Client: The site has a loop tryptophan for a binder to lean against. It belongs to dienelactone hydrolase from Mesorhizobium sp., and I have a 67-residue minibinder.

Target: MSGLQRQGRLAGRLDLTRIGRAGHSYGGVSTMVAAGQRMGPGGQWSFKEPRIRAGLVMSPNIPIQGGVLVALYRDIRIPLFHITGTRDGNAVPGNKEFDPIQRTLLYEALTIPHQYLLVLERADHNSFSGLKYEPHAHGPADETRYTRVVQDGAVSFFDAYLNGKTAALAALRHEFQSSLEPTDRFEWK

Starting binder: MELVDILEREGYLLIIVKLNEITLYTQVSDENGKVLDAFEQDINTGEVQPLKDDVDPELIELVKEYA

Co-folded model of the target and the binder:
């Protein structure tokens, strides 16, 4: 069917009416389109999937400047968990002066509630790929930490918004921060 | 070149293809396979480019498998 729909990505969470979706980098684009991001120069195409009730995006795409950015995201009405890193720069070799803070602009542009932002200190673009053989600007201890923190955050987020578990919501909003380093950034609205 | 996703809504088909590390290709077609819109997008700036006059043969073959 929708061949990249990830019902099985969070094993045991399959509900035909309530689906969570997660994506990294380009997979994040797919997640945002399914969440309601409009496509085309004027935002004329919508492929919003109503069964997607929560989404998680790692290394979000660099947003389009100005009002075009806001117009493309106007149909997004679901919780999103935005995850990036302080070194999550440009993965493209010829574009080296990319400021990683730009990956937070999608979160900043969304004015609806139930949006989450996690910025992990020292994490780079490959910190979220799941590929251990890729070069990283950080050591194995950081990779273990990023994996655990992202998994814990994701589980709490999807339990809260797909399964209605109020304890998971409370854990996400009030306890998750205690597992982070002081230089990590975590916030919601 | 790599397929990113195929989405279907209300009789339309959206195909998203990673052309390279900078560029996403997006195509919208109807239920008969007629291309209604196609554009390339720079993922760093979000800037949308008009469809090129000549299309990469590899892209044509990839899209045919899914259109």
């Amino acid at each position: 069917m929708s061949g990249l729909q990830r019902q099985g990505r969070l094993a045991g969470r399959l509900d035909l009416t309530r689906i969570g979706r997660a994506g990294h980098s380009y997979g994040g684009v797919s997640t945002m389109v399914a969440a309601g991001q409009r496509m085309g120069p004027g935002g004329q195409w919508s492929f919003k999937e109503p069964r997607i009730r929560a989404g998680l995006v790692m290394s979000p795409n660099i947003p389009i400047q100005g009002g075009v950015l806001v117009a493309l995201y106007r149909d997004i009405r679901i919780p999103l968990f935005h995850i990036t890193g302080t070194r999550d720069g440009n993965a493209v070799p010829g574009n080296k002066e990319f400021d990683p803070i730009q990956r937070t602009l999608l979160y900043e542009a969304l004015t609806i509630p139930h949006q989450y932002l996690l910025v992990l200190e020292r994490a780079d673009h490959n910190s979220f790929s799941g590929l251990k053989y890729e070069p990283h600007a950080h050591g194995p201890a950081d990779e273990t930490r990023y994996t655990r923190v992202v998994q814990d955050g994701a589980v709490s987020f999807f339990d809260a918004y797909l399964n209605g578990k109020t304890a998971a919501l409370a854990a996400l909003r009030h306890e998750f921060q205690s597992s982070l380093e002081p230089t990590d950034r975590f916030e919601w609205k | 070149m790599e397929l990113v996703d195929i989405l279907e809504r209300e009789g339309y088909l959206l195909i998203i293809v990673k052309l390279n590390e900078i560029t996403l290709y997006t195509q919208v077609s109807d239920e008969n396979g007629k291309v209604l819109d196609a554009f390339e997008q720079d993922i760093n700036t979000g800037e949308v480019q008009p469809l090129k006059d000549d299309v990469d043969p590899e892209l044509i073959e990839l899209v045919k498998e899914y259109a």

Consultant: That is the target's Trp45, near its Phe47. Nothing here is assayed: structures and binding effects all come from a model. Each variant is compared with the incumbent, the best design so far.

Client: What do Y12H, L36H and N44G do?

Consultant: Predicted affinity is higher, making this the incumbent. Both histidines keep their predecessors' contacts: His12 with target Trp45 and Phe47, His36 with Trp45. The binder's loop residue 44 only grazes the target, before and after. These contacts don't explain the gain.

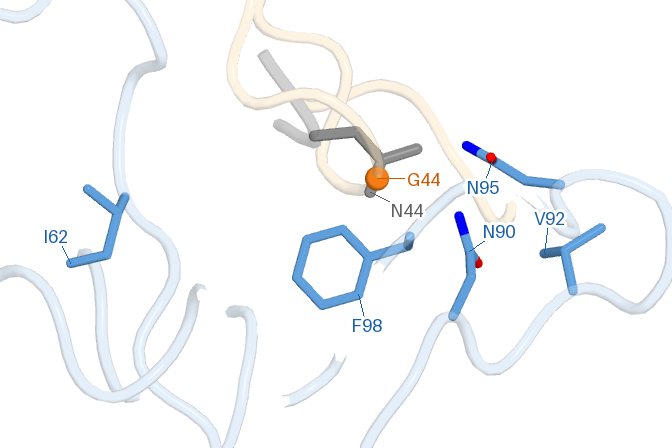
N44G near target Asn90, Val92 and Phe98, with the old side chain gray, the new orange and target residues blue. Throughout, dashed lines are the polar contacts of just the one model drawn; the discussion ignores those that don't recur across predictions.

Client: And V4I with P50I?

Consultant: Predicted affinity is lower, and the binder has no reliable placement. Its Val4 rests against target Tyr26, while its Pro50 makes no lasting contact. Isoleucine might crowd the tyrosine, or losing proline might loosen the loop.

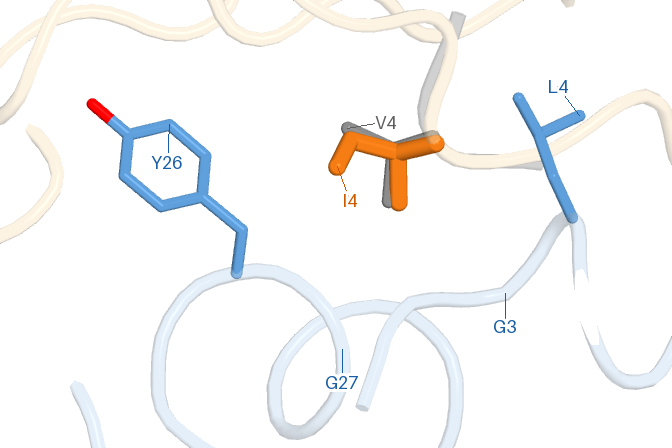
V4I overlaid on the earlier pose, near target Tyr26 and Gly27.

Client: How about L14Y and I43Y?

Consultant: They lower predicted affinity. On the binder's second strand, Tyr14 adds target Val33 and Met39 to leucine's contact with Phe47. Loop residue 43 keeps target Tyr26 and Asn61, while binder Thr26 loses Met39. Burying a hydroxyl could be costly; touching more residues need not help.

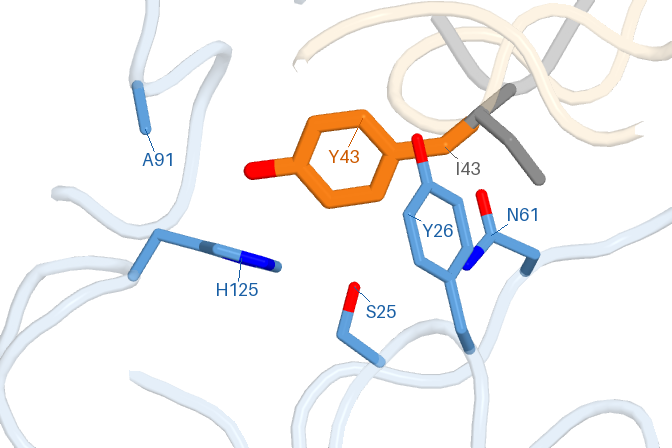
I43Y beside target Tyr26 and Asn61.

Client: What about L13I and T23V?

Consultant: Predicted affinity is about the same, so the incumbent stays. Binder residue 13 merely brushes target Phe47 either way. Residue 23 loses its backbone hydrogen bond to target Tyr26, which may be dispensable or offset by packing changes elsewhere.

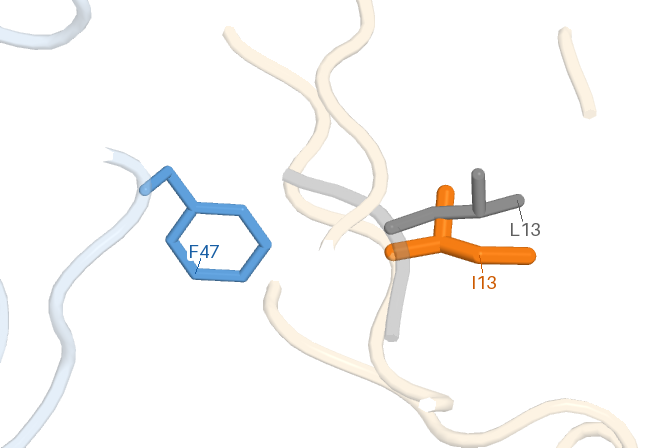
L13I beside target Phe47.

Client: Suppose we take G46V and V48H.

Consultant: Predicted affinity is much lower, with no dependable pose. Binder Gly46, on the fifth strand, skims target Ile62 and Pro63, and Val48 has no regular partner. Glycine may allow a close approach that a branched side chain blocks, though the histidine could also be responsible.

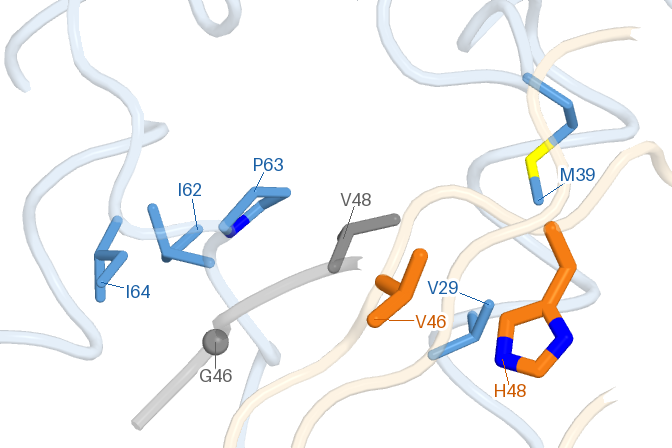
G46V and V48H overlaid on the earlier pose, near target Met39, Ile62 and Pro63.

Client: How do D5A and R9Y fare?

Consultant: The pair gives lower predicted affinity and an uncertain pose. On the binder's first strand, Asp5 forms a salt bridge with target Arg21 and a hydrogen bond with Ser30; alanine can make neither. Binder Arg9 lies against target Phe47 and bonds to the Lys48 backbone, so either loss could matter.

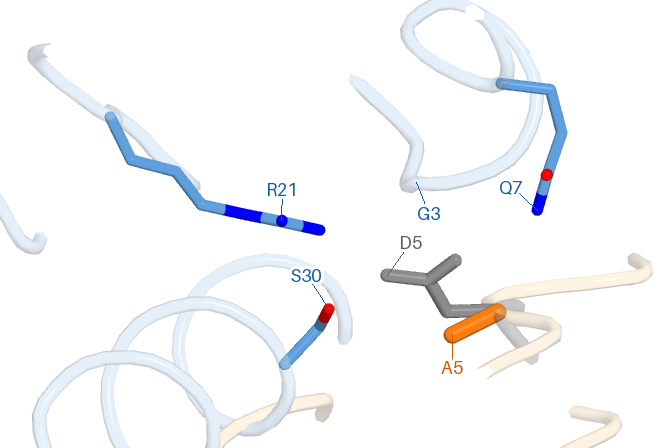
D5A overlaid on the earlier pose, near target Arg21 and Ser30.

Client: And L3V with H12Q?

Consultant: Predicted affinity hardly moves, and neither swap is kept. Binder residue 3 stays off the interface. Gln12 retains target Phe47 but gives up histidine's contact with Trp45, while binder Arg9 trades its bond to target Lys48 for bonds to Ser46. The changes may balance.

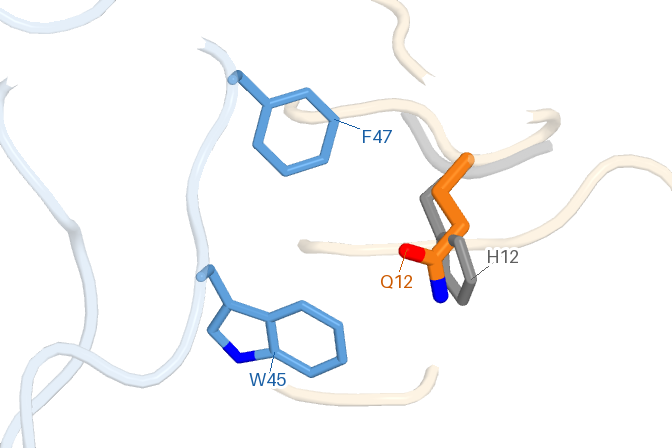
H12Q beside target Trp45 and Phe47.

Client: What happens with D5N and L24V?

Consultant: Predicted affinity comes out lower, and the placement is unreliable. Asparagine resembles binder Asp5 but lacks the charge that pairs with target Arg21. Valine also shortens the reach of binder Leu24, which meets target Tyr26 and Val29. Both Asp5 replacements suggest the charge matters, but neither comes alone.

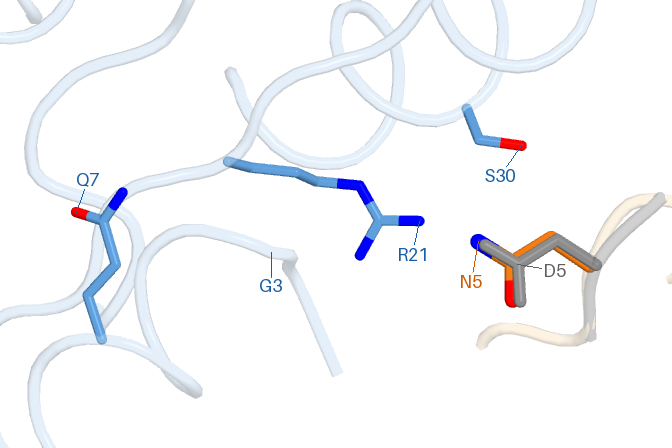
D5N near target Arg21 and Ser30.

Client: What of L13V and G46Y?

Consultant: Predicted affinity drops far lower, leaving no trustworthy pose. Binder Leu13 has only a glancing contact with target Phe47, so I suspect the ring replacing Gly46. As with valine, there may be too little room beside target Ile62 and Pro63.

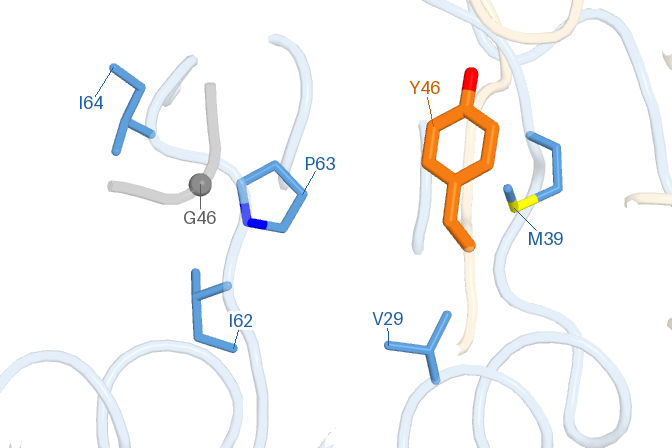
G46Y overlaid on the earlier pose, near target Ile62 and Pro63.

Client: And R9P together with I16F?

Consultant: Predicted affinity is essentially unchanged, and the incumbent stands. Binder Pro9 still meets target Phe47 but loses arginine's hydrogen bond to Lys48. Phe16 adds target Val33 to isoleucine's contact with Ser30. Arginine thus seems replaceable, unless the added packing compensates.

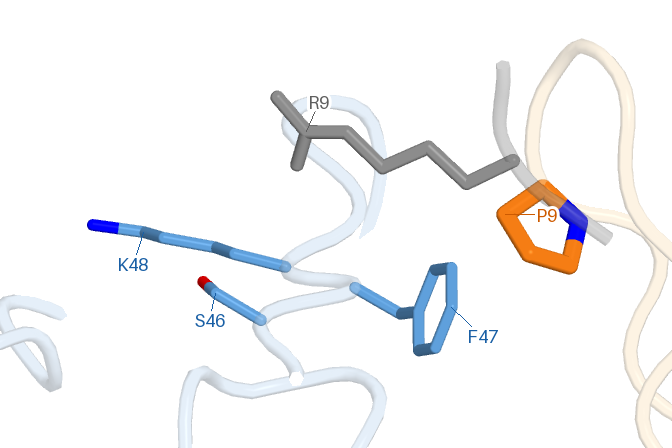
R9P beside target Ser46, Phe47 and Lys48.

Client: Where do I6V and I16T leave us?

Consultant: With lower predicted affinity. Binder residue 6 has no consistent target contact either way. Thr16, smaller and more polar than isoleucine, loses target Ser30, and binder Asn20 loses its backbone bond to target Tyr26. Poorer packing, at the interface or within the binder, may be the cause.

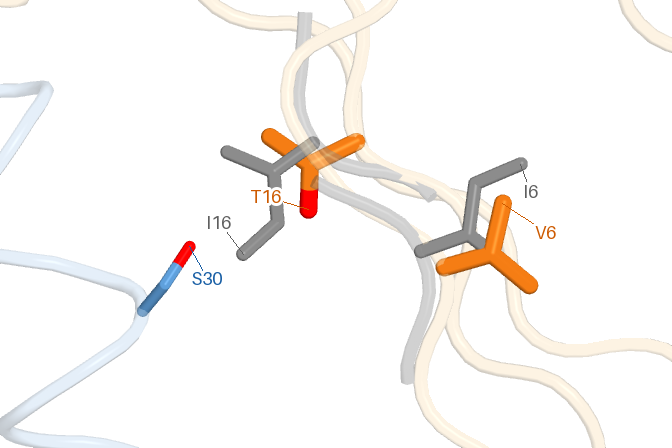
I16T and I6V, with target Ser30.

Client: What about L7F and G44D?

Consultant: Predicted affinity is much higher, and this becomes the incumbent. Binder Leu7 touches target Val33 and Phe47; phenylalanine also reaches Ser30, Ala34 and Glu49, apparently filling that space better. Where glycine hardly touches, binder Asp44 packs against target Asn90 and Ala91, hydrogen-bonds to Asn95 and the Ala91 backbone, and forms a salt bridge with Arg103. Either swap, or both, could supply the gain.

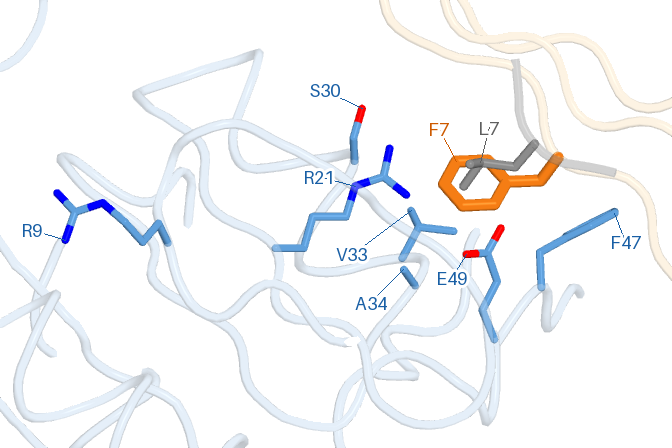
L7F among target Ser30, Val33, Ala34, Phe47 and Glu49.

Client: And F7L with E21I?

Consultant: That combination has far lower predicted affinity. Binder Leu7 falls back to target Val33 and Phe47 alone. The binder's loop residue 21, which brushes target Val92 as glutamate, meets Val29 and Met39 as isoleucine, and the pose shifts. This fits a role for the ring, though the shift muddies the comparison.

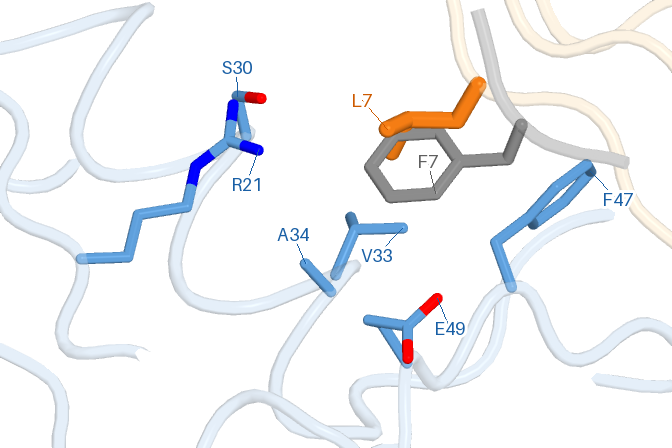
F7L among target Ser30, Val33, Ala34 and Phe47.

Client: How do H12Y and T45L compare?

Consultant: Higher predicted affinity makes this the new incumbent. The restored binder Tyr12 meets target Trp45 and Phe47, as histidine does. On the fifth strand, Leu45 settles against target Ile62, Ile64 and Phe98, a greasy patch that threonine only skims and the likelier source of the gain. Binder Asp44 loses its bond to target Asn95 but pairs backbones with Ile62.

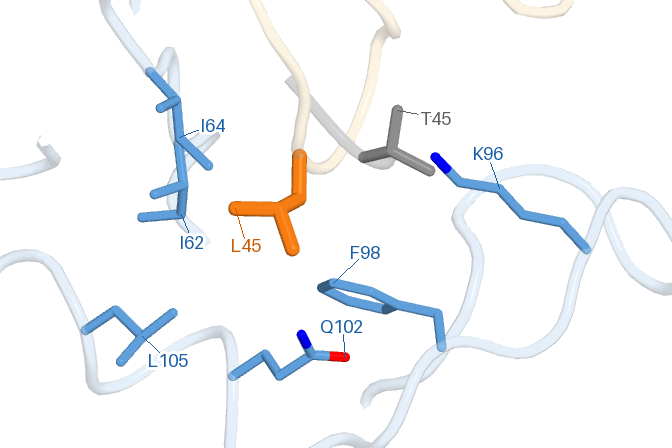
T45L beside target Ile62, Ile64 and Phe98.

Client: And D44N with L45T?

Consultant: Predicted affinity is sharply lower. Binder Asn44 only packs against target Asn95, losing the Arg103 salt bridge and the bonds to Ala91 and Ile62. Binder Thr45 just grazes target Ile64. Charge and hydrophobic packing go together, so their shares can't be separated.

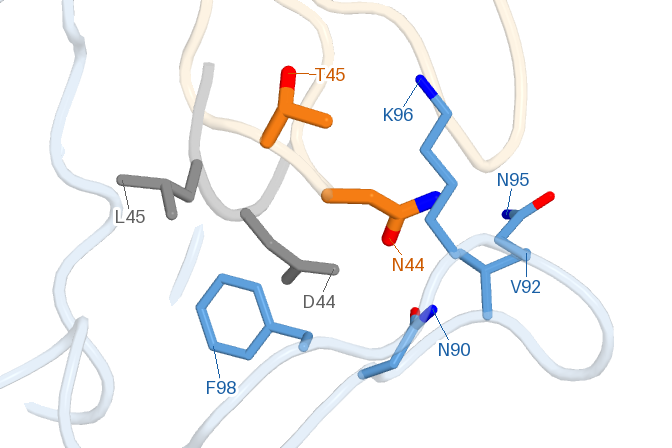
D44N and L45T, with the old binder overlaid on the new pose, near target Asn90, Asn95 and Phe98.

Client: Which design is best overall?

Consultant: The incumbent, carrying L7F, L36H, N44D and T45L relative to the start. Its predicted affinity is far higher, and its interface is modelled with confidence.

Final binder: MELVDIFEREGYLLIIVKLNEITLYTQVSDENGKVHDAFEQDIDLGEVQPLKDDVDPELIELVKEYA

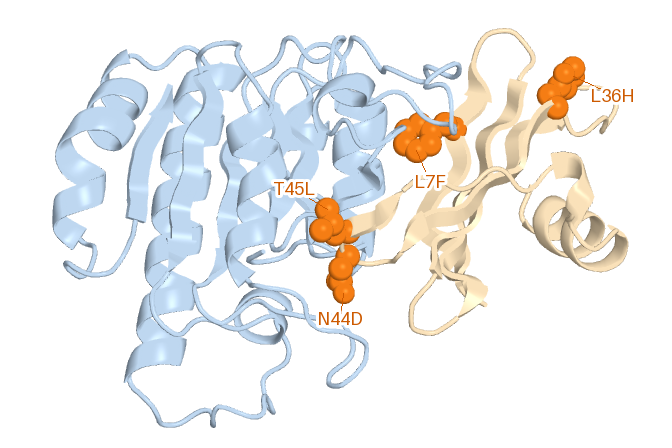
The final complex, with the target pale blue, the binder pale orange and side chains differing from the start as orange spheres.

Client: So what does this target want?

Consultant: The predictions favor two acidic anchors: binder Asp5 against target Arg21 and Ser30, and binder Asp44 against target Arg103. They favor an aromatic ring at binder position 7, between target Val33, Ala34 and Phe47, and a hydrophobic leucine at 45, against target Ile62, Ile64 and Phe98. Binder Gly46, whose backbone pairs with target Ile62 in the final design, looks best left small.

Around these, binder Tyr12, Leu14, His36 and Asp37 cover the target's Trp45 and Phe47 patch, while binder Val4, Leu24 and Ile43 flank target Tyr26. Positions 9 and 12 appear more flexible in what they accept.

Since every swap comes with others, individual preferences are inferences. On that basis, the predictions argue against neutralizing either anchor, shrinking 7 or 45, adding bulk at 46, or placing tyrosines at both 14 and 43.